A minibinder against a bacterial GNAT family N-acetyltransferase

The binder covered a mixed surface on this bacterial GNAT family N-acetyltransferase, where two helices met a set of strands and charged residues bordered a largely nonpolar patch. All structures and binding effects described here were computed, and none was measured.

Target sequence: MELRQITTGKMDFMDLLLLGDEQEDMVMKYLERGEMAALFDGEDAIALSVVTKEGENLWELKNIAVLPAFQGKGYGKQLVRFWQEKLEGKGILQVGTGETPKTMGFYMACGFQFSHRITDFFVHHYDHPIVEDGILLKDMVYFSYKL

Starting binder, 76 residues: MSKEIRDVIEELEEILEEMKDPSEESRDELEERLGAAMWVIFKNGIDTSGLDFDGFEDMEENMRIVRNAIERLEAL

Structure prediction before any mutation:
Amino acid sequence: MELRQITTGKMDFMDLLLLGDEQEDMVMKYLERGEMAALFDGEDAIALSVVTKEGENLWELKNIAVLPAFQGKGYGKQLVRFWQEKLEGKGILQVGTGETPKTMGFYMACGFQFSHRITDFFVHHYDHPIVEDGILLKDMVYFSYKL
Amino acid sequence: MSKEIRDVIEELEEILEEMKDPSEESRDELEERLGAAMWVIFKNGIDTSGLDFDGFEDMEENMRIVRNAIERLEAL
Repeated sequence: MELRQITTGKMDFMDLLLLGDEQEDMVMKYLERGEMAALFDGEDAIALSVVTKEGENLWELKNIAVLPAFQGKGYGKQLVRFWQEKLEGKGILQVGTGETPKTMGFYMACGFQFSHRITDFFVHHYDHPIVEDGILLKDMVYFSYKL
Repeated sequence: MSKEIRDVIEELEEILEEMKDPSEESRDELEERLGAAMWVIFKNGIDTSGLDFDGFEDMEENMRIVRNAIERLEAL
């Protein structure tokens, strides 16, 4: 696998972006200003991540997705590690995500810690119910990592 | 003790046994299962201080954390 930072044509990755964040208008809120890194198997992108700068010492992981056939092989962790290393010493990397056992376990294993909760985020900001791993998402849980 | 906490003790015991003879393929899975277990402990309002998994790839340290977590839960 080869990691590439994507500086142009980020819209070409929309199918993969929608795996990480189901609603296109939500993706469009951060895509242009975000920094994108993707993992390639030859010329095929199989995983990606998007990070934004939210303040002078605050960064946010806005999107992370791995194609289903490539999940469970450490690629998501590889993308998180890339940002942790690239942004070392530059403050806090935070992520807001849905509360499922798999997702909570993933970020805990990447060294993130619980930060705060936004009640009913998925209820208020999406135009349809968001279901992950059979669980209806309601609150958004934020994790943080000291860079 | 709630069923959820009894289940997480059982899961931690299983994780600990697997850590004693891990396959190369199971290491990331074990770390994620441990993370999920720590999340259950945390959301139930149980003190998780000293159970920090941040950046550790050391299996011996992870096993120490699991043993401490089990002991803490059993003392409730």

The starting binder presented its second helix to the target. Its E31 formed a salt bridge with the target's K77, and its E32 lay against F106. Further along, binder W39 hydrogen-bonded to target E99 and nestled among M104, F114, V141 and F143, while binder F42 rested on F114. Each mutant was made from the working design, the best so far, and compared with it.

1. With E32D, in the binder's second helix, computed binding went up. The glutamate had rested on target F106, whereas the shorter aspartate formed a salt bridge with K77, and the backbone of binder D28 gained a hydrogen bond to that lysine. Shortening the side chain apparently put its charge in a more useful place. This mutant became the working design.

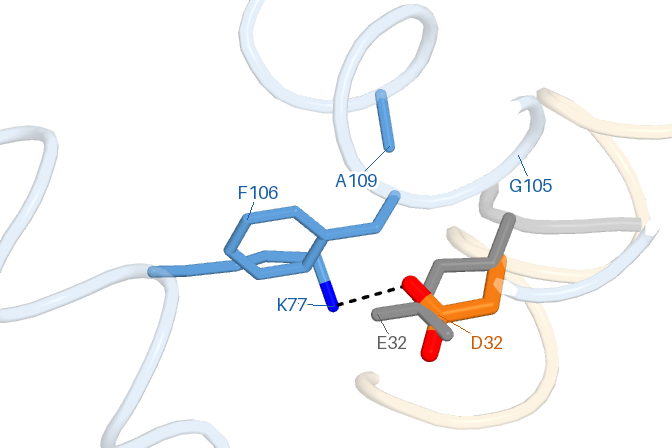
E32D beside target K77 and F106, with the old side chain gray, the new one orange and target residues blue. Here and below, any dashes link polar atoms that lie close in one sampled model; a bond that most other predictions lack is treated as absent in the text.

2. E31Q and G35A together were predicted to weaken binding greatly, and the mutant could not be placed reliably on the target. Binder E31 had paired with K77, and G35, a turn along the helix, had grazed target G105, M108 and A109. One replacement removed a charge and the other added bulk, but this mutant alone could not separate their effects.

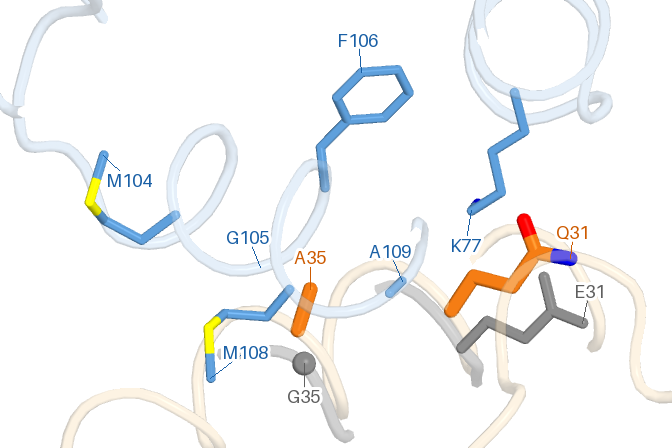
E31Q and G35A laid onto the earlier pose, near target K77, G105, M108 and A109.

3. G35A by itself was expected to hurt badly, again leaving the binding mode uncertain. A single methyl group was thus enough for a loss like the previous one. Glycine probably let the binder's helix lie very close to the target's helix at G105, with no room for a side chain.

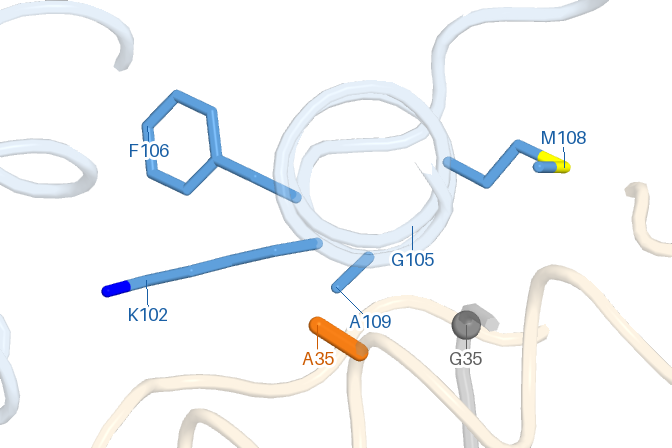
G35A facing target G105, M108 and A109.

4. E31K came out far behind in the prediction, with no dependable arrangement of the two proteins. The replacement put a positive charge where a glutamate had paired with target K77, plausibly turning attraction into repulsion.

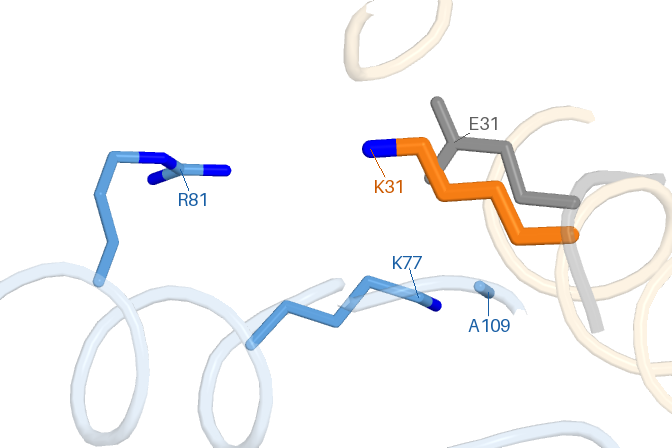
E31K laid onto the earlier pose, near target K77 and R81.

5. F53M, in the loop after the binder's second helix, was predicted to strengthen binding greatly. The phenylalanine had only brushed target M108, while the methionine packed against A109. A flexible, unbranched side chain may have fitted this nonpolar surface more closely than a rigid ring. The replacement joined E32D in the working design.

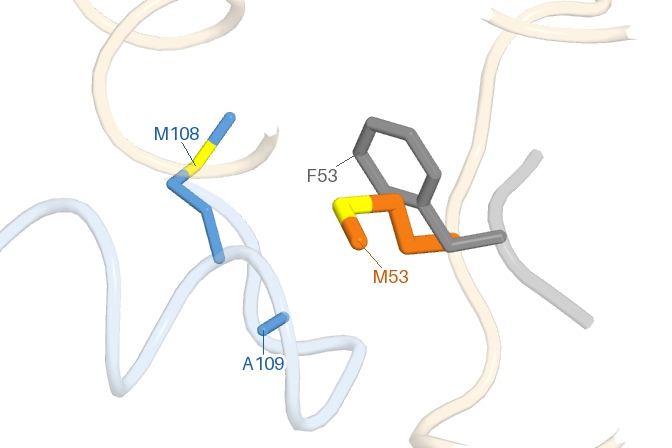
F53M beside target M108 and A109.

6. For E14A, in the binder's first helix, computed binding went down. Neither glutamate nor alanine kept any lasting contact with the target, so the contacts did not explain the loss.

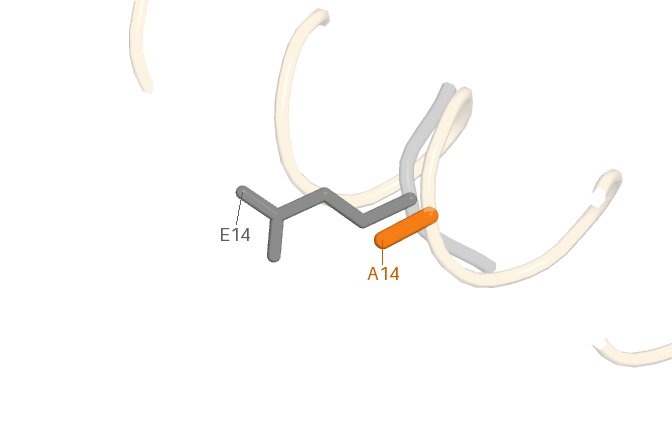
E14A, with no target residue near enough to be drawn.

7. The pair G35D and M53S was expected to reduce affinity sharply, and no trustworthy complex emerged. Aspartate brought bulk and charge to the close approach with target M104, G105, M108 and A109, while serine removed the methionine that had packed on A109. Given the result with alanine, G35D may have sufficed, and the cost of M53S remained unknown.

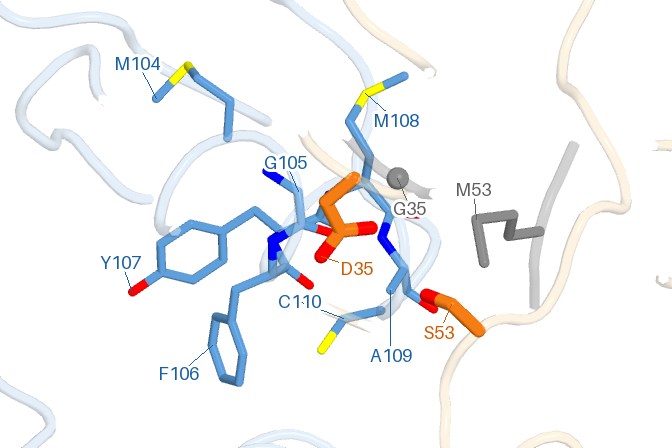
G35D and M53S laid onto the earlier pose, along the target stretch from M104 to C110.

8. E25K, in the loop before the binder's second helix, was predicted to weaken binding. The glutamate had formed a salt bridge with target K73, but the lysine found no steady partner. Elsewhere, binder F56 came to rest on A109, and the backbone hydrogen bond between binder G55 and A109 was lost. Reversing the charge seemed to have both removed an attraction and shifted the binder.

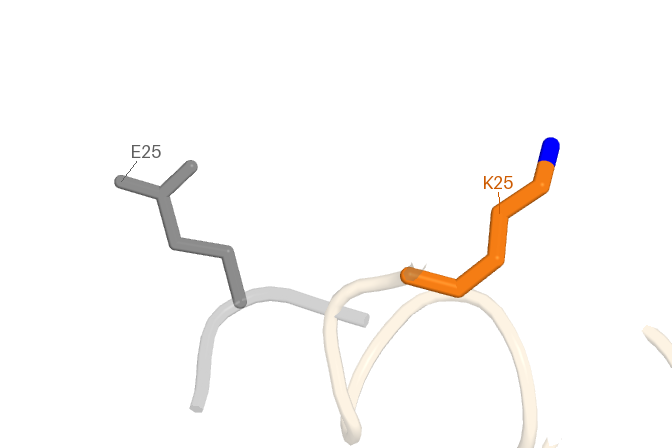
E25K, with the old binder laid onto the new pose and no target residue near enough to be drawn.

9. M38Y, in the second helix, was expected to hurt severely. The methionine had made only glancing contact with target M108, and with tyrosine the binder's position became uncertain. Light contact evidently did not mean that there was room for a ring.

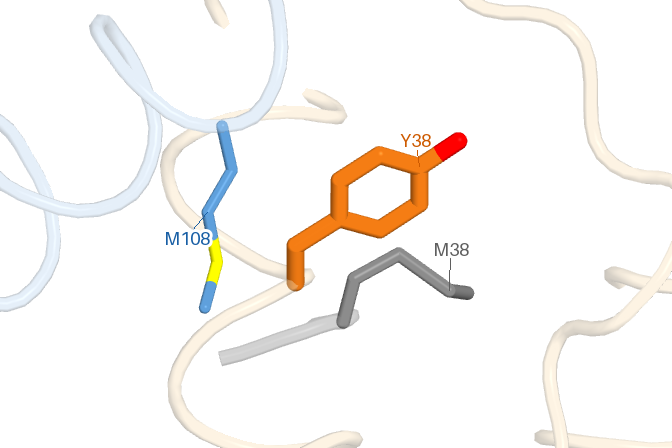
M38Y next to target M108.

10. With K43F, computed binding went down steeply, and the model offered no reliable placement. This lysine, late in the binder's second helix, had formed a salt bridge with target E99. Phenylalanine could not pair with a carboxylate, which probably accounted for much of the loss.

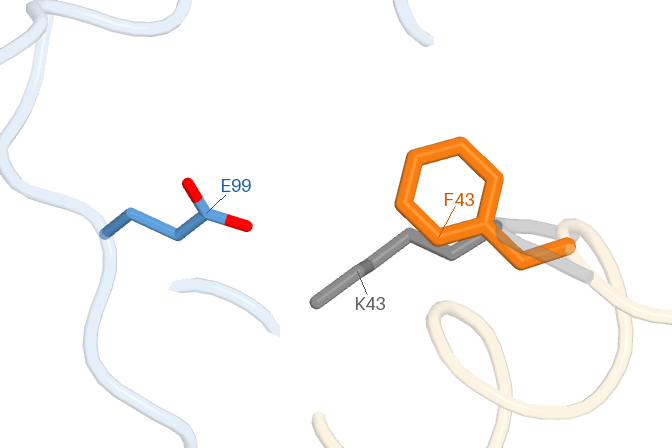
K43F laid onto the earlier pose, beside target E99.

11. D32L came out far behind in the prediction. Leucine lay against target F106, as the original glutamate had, and gave up the aspartate's salt bridge with K77. Binder D28 also lost its packing on G74 and both its salt bridge and backbone hydrogen bond to K77. Across the three residues tried here, pairing with K77 appeared to be worth more than covering F106.

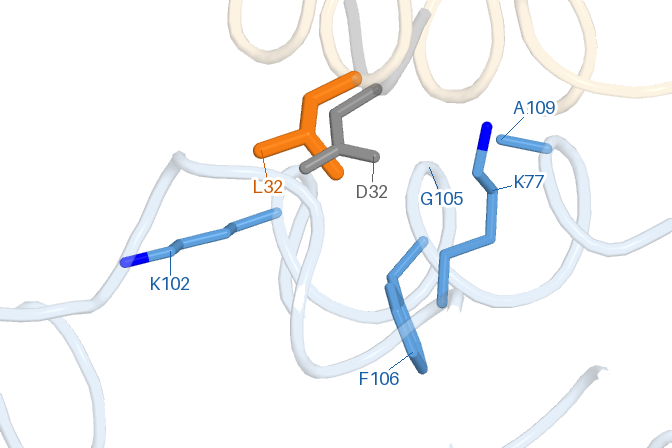
D32L near target K77 and F106.

12. M38W was expected to reduce affinity greatly, and the complex was left unresolved. Like tyrosine, tryptophan put a rigid ring where methionine had skimmed target M108. Both results suggested crowding, either against the target or within the binder.

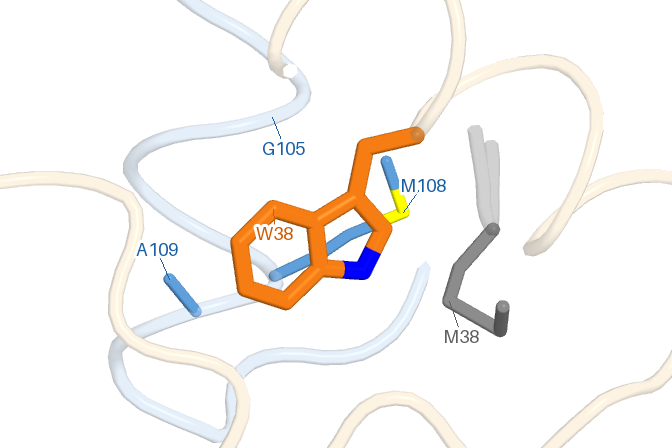
M38W near target G105, M108 and A109.

13. D52Q and D58S, both in the loop after the second helix, were together expected to enhance affinity. Position 52 only brushed target Q113 before and after, and position 58 had no persistent target contact in either form. The pair removed two negative charges, but the contacts did not explain the gain, and neither replacement could be credited alone. Both were carried into the working design.

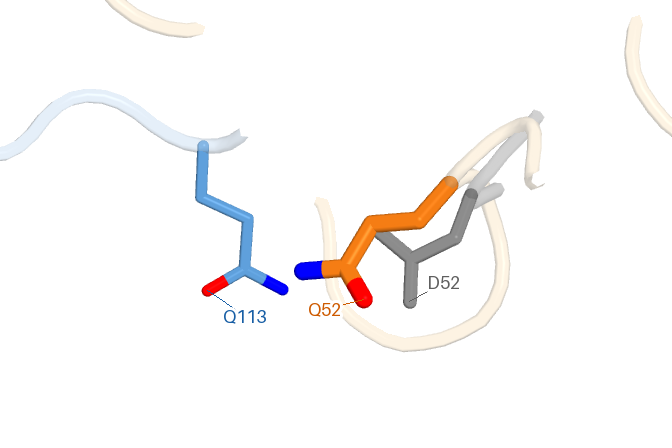
D52Q beside target Q113.

14. G35K was predicted to weaken binding drastically, with no credible placement of the binder. A long, charged side chain took the place of the glycine lying close to target M104, G105, M108 and A109. Since neutral alanine had also fared badly, lack of space was a likelier cause than charge.

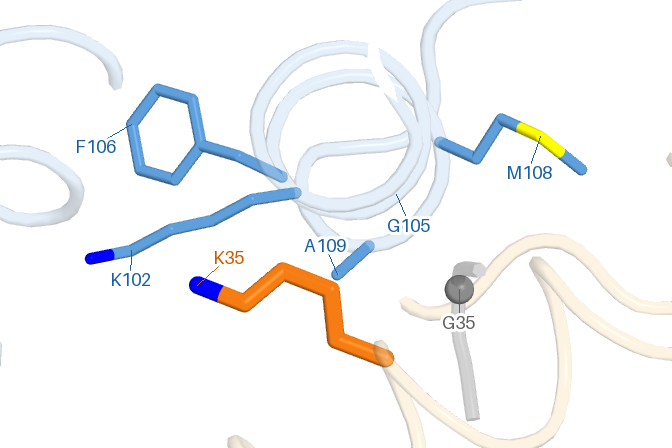
G35K facing target G105, M108 and A109.

15. With M53W, computed binding went down. Tryptophan kept the packing on target A109 and added M108, so broader contact brought no predicted benefit. As with the original phenylalanine, a stiff aromatic group may have suited this loop position less well than methionine.

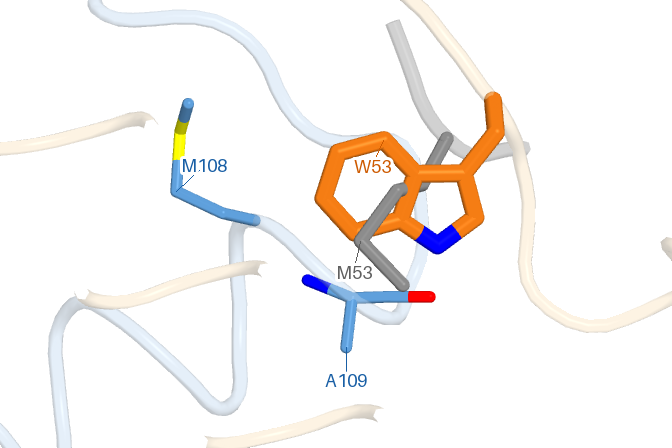
M53W beside target M108 and A109.

16. D28R, at the start of the second helix, was expected to hurt greatly and left the binding mode undefined. The aspartate had tucked against target G72, K73 and G74, hydrogen-bonded to the G74 backbone, and held K77 through a salt bridge and a backbone hydrogen bond. Arginine was probably both too long and of the opposite charge to what this lysine-flanked niche favored.

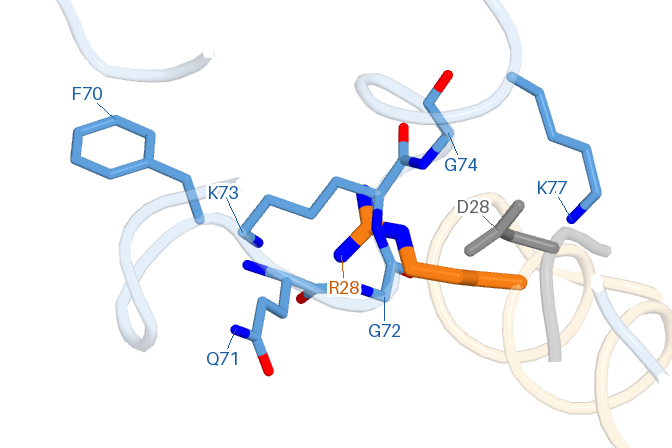
D28R laid onto the earlier pose, near target G72, K73, G74 and K77.

17. G35Y with D54G came out far behind in the prediction, without a dependable pose. Tyrosine added a large ring opposite target G105 and its neighbors, while glycine removed a loop side chain that had grazed C110, G111 and Y145. The earlier results at position 35 pointed to the tyrosine, although D54G was never tested alone.

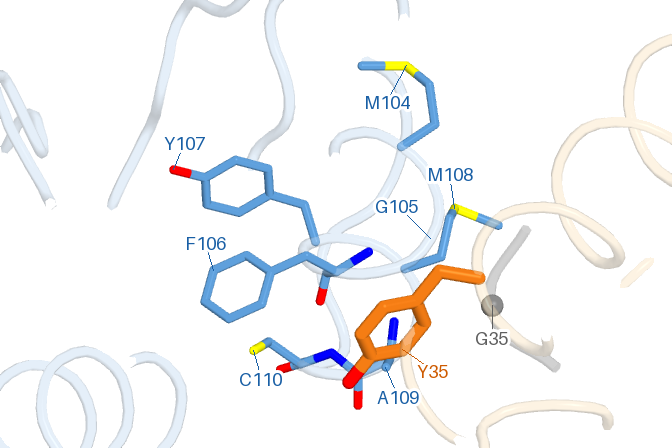
G35Y laid onto the earlier pose, along the target stretch from M104 to C110.

The best design overall was mutant 13, which carried E32D, D52Q, F53M and D58S. Its interface was modelled with confidence, and its predicted binding was far stronger than that of the starting binder.

Final binder: MSKEIRDVIEELEEILEEMKDPSEESRDELEDRLGAAMWVIFKNGIDTSGLQMDGFESMEENMRIVRNAIERLEAL

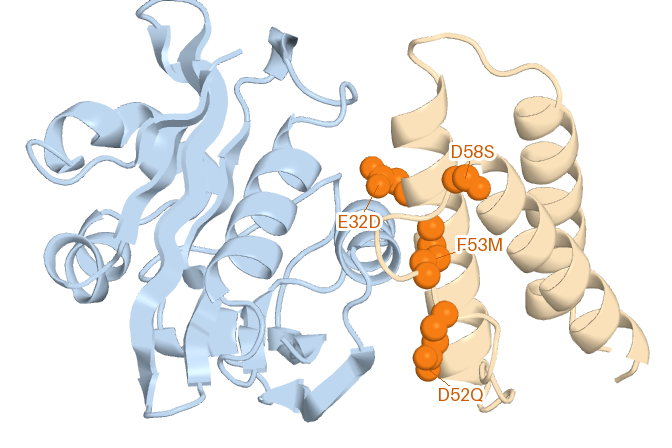
The whole final complex, with the target pale blue, the binder pale orange and the side chains that differ from the start as orange spheres.

The predictions favored a binder helix with complementary charges at both ends. At one end, binder D28, E31 and D32 gathered around target K77, with the short aspartate preferred at 32, and E25 had paired with K73. At the other, binder K43 met target E99. Between them, W39 hydrogen-bonded to E99 and packed on M104, M108, F114 and F143, and F42 rested on F114, although neither aromatic residue was ever varied. In the following loop, the predictions favored flexible methionine at 53 against target A109, while the backbone of G55 bonded to A109 and F56 lay on R81.

The predictions disfavored positive charges at binder positions 25, 28 and 31, nonpolar replacements at 32 and 43, and aromatic rings at 38 and 53. Most consistently, they favored keeping glycine at 35, opposite target G105, where every mutant with a side chain came out far behind.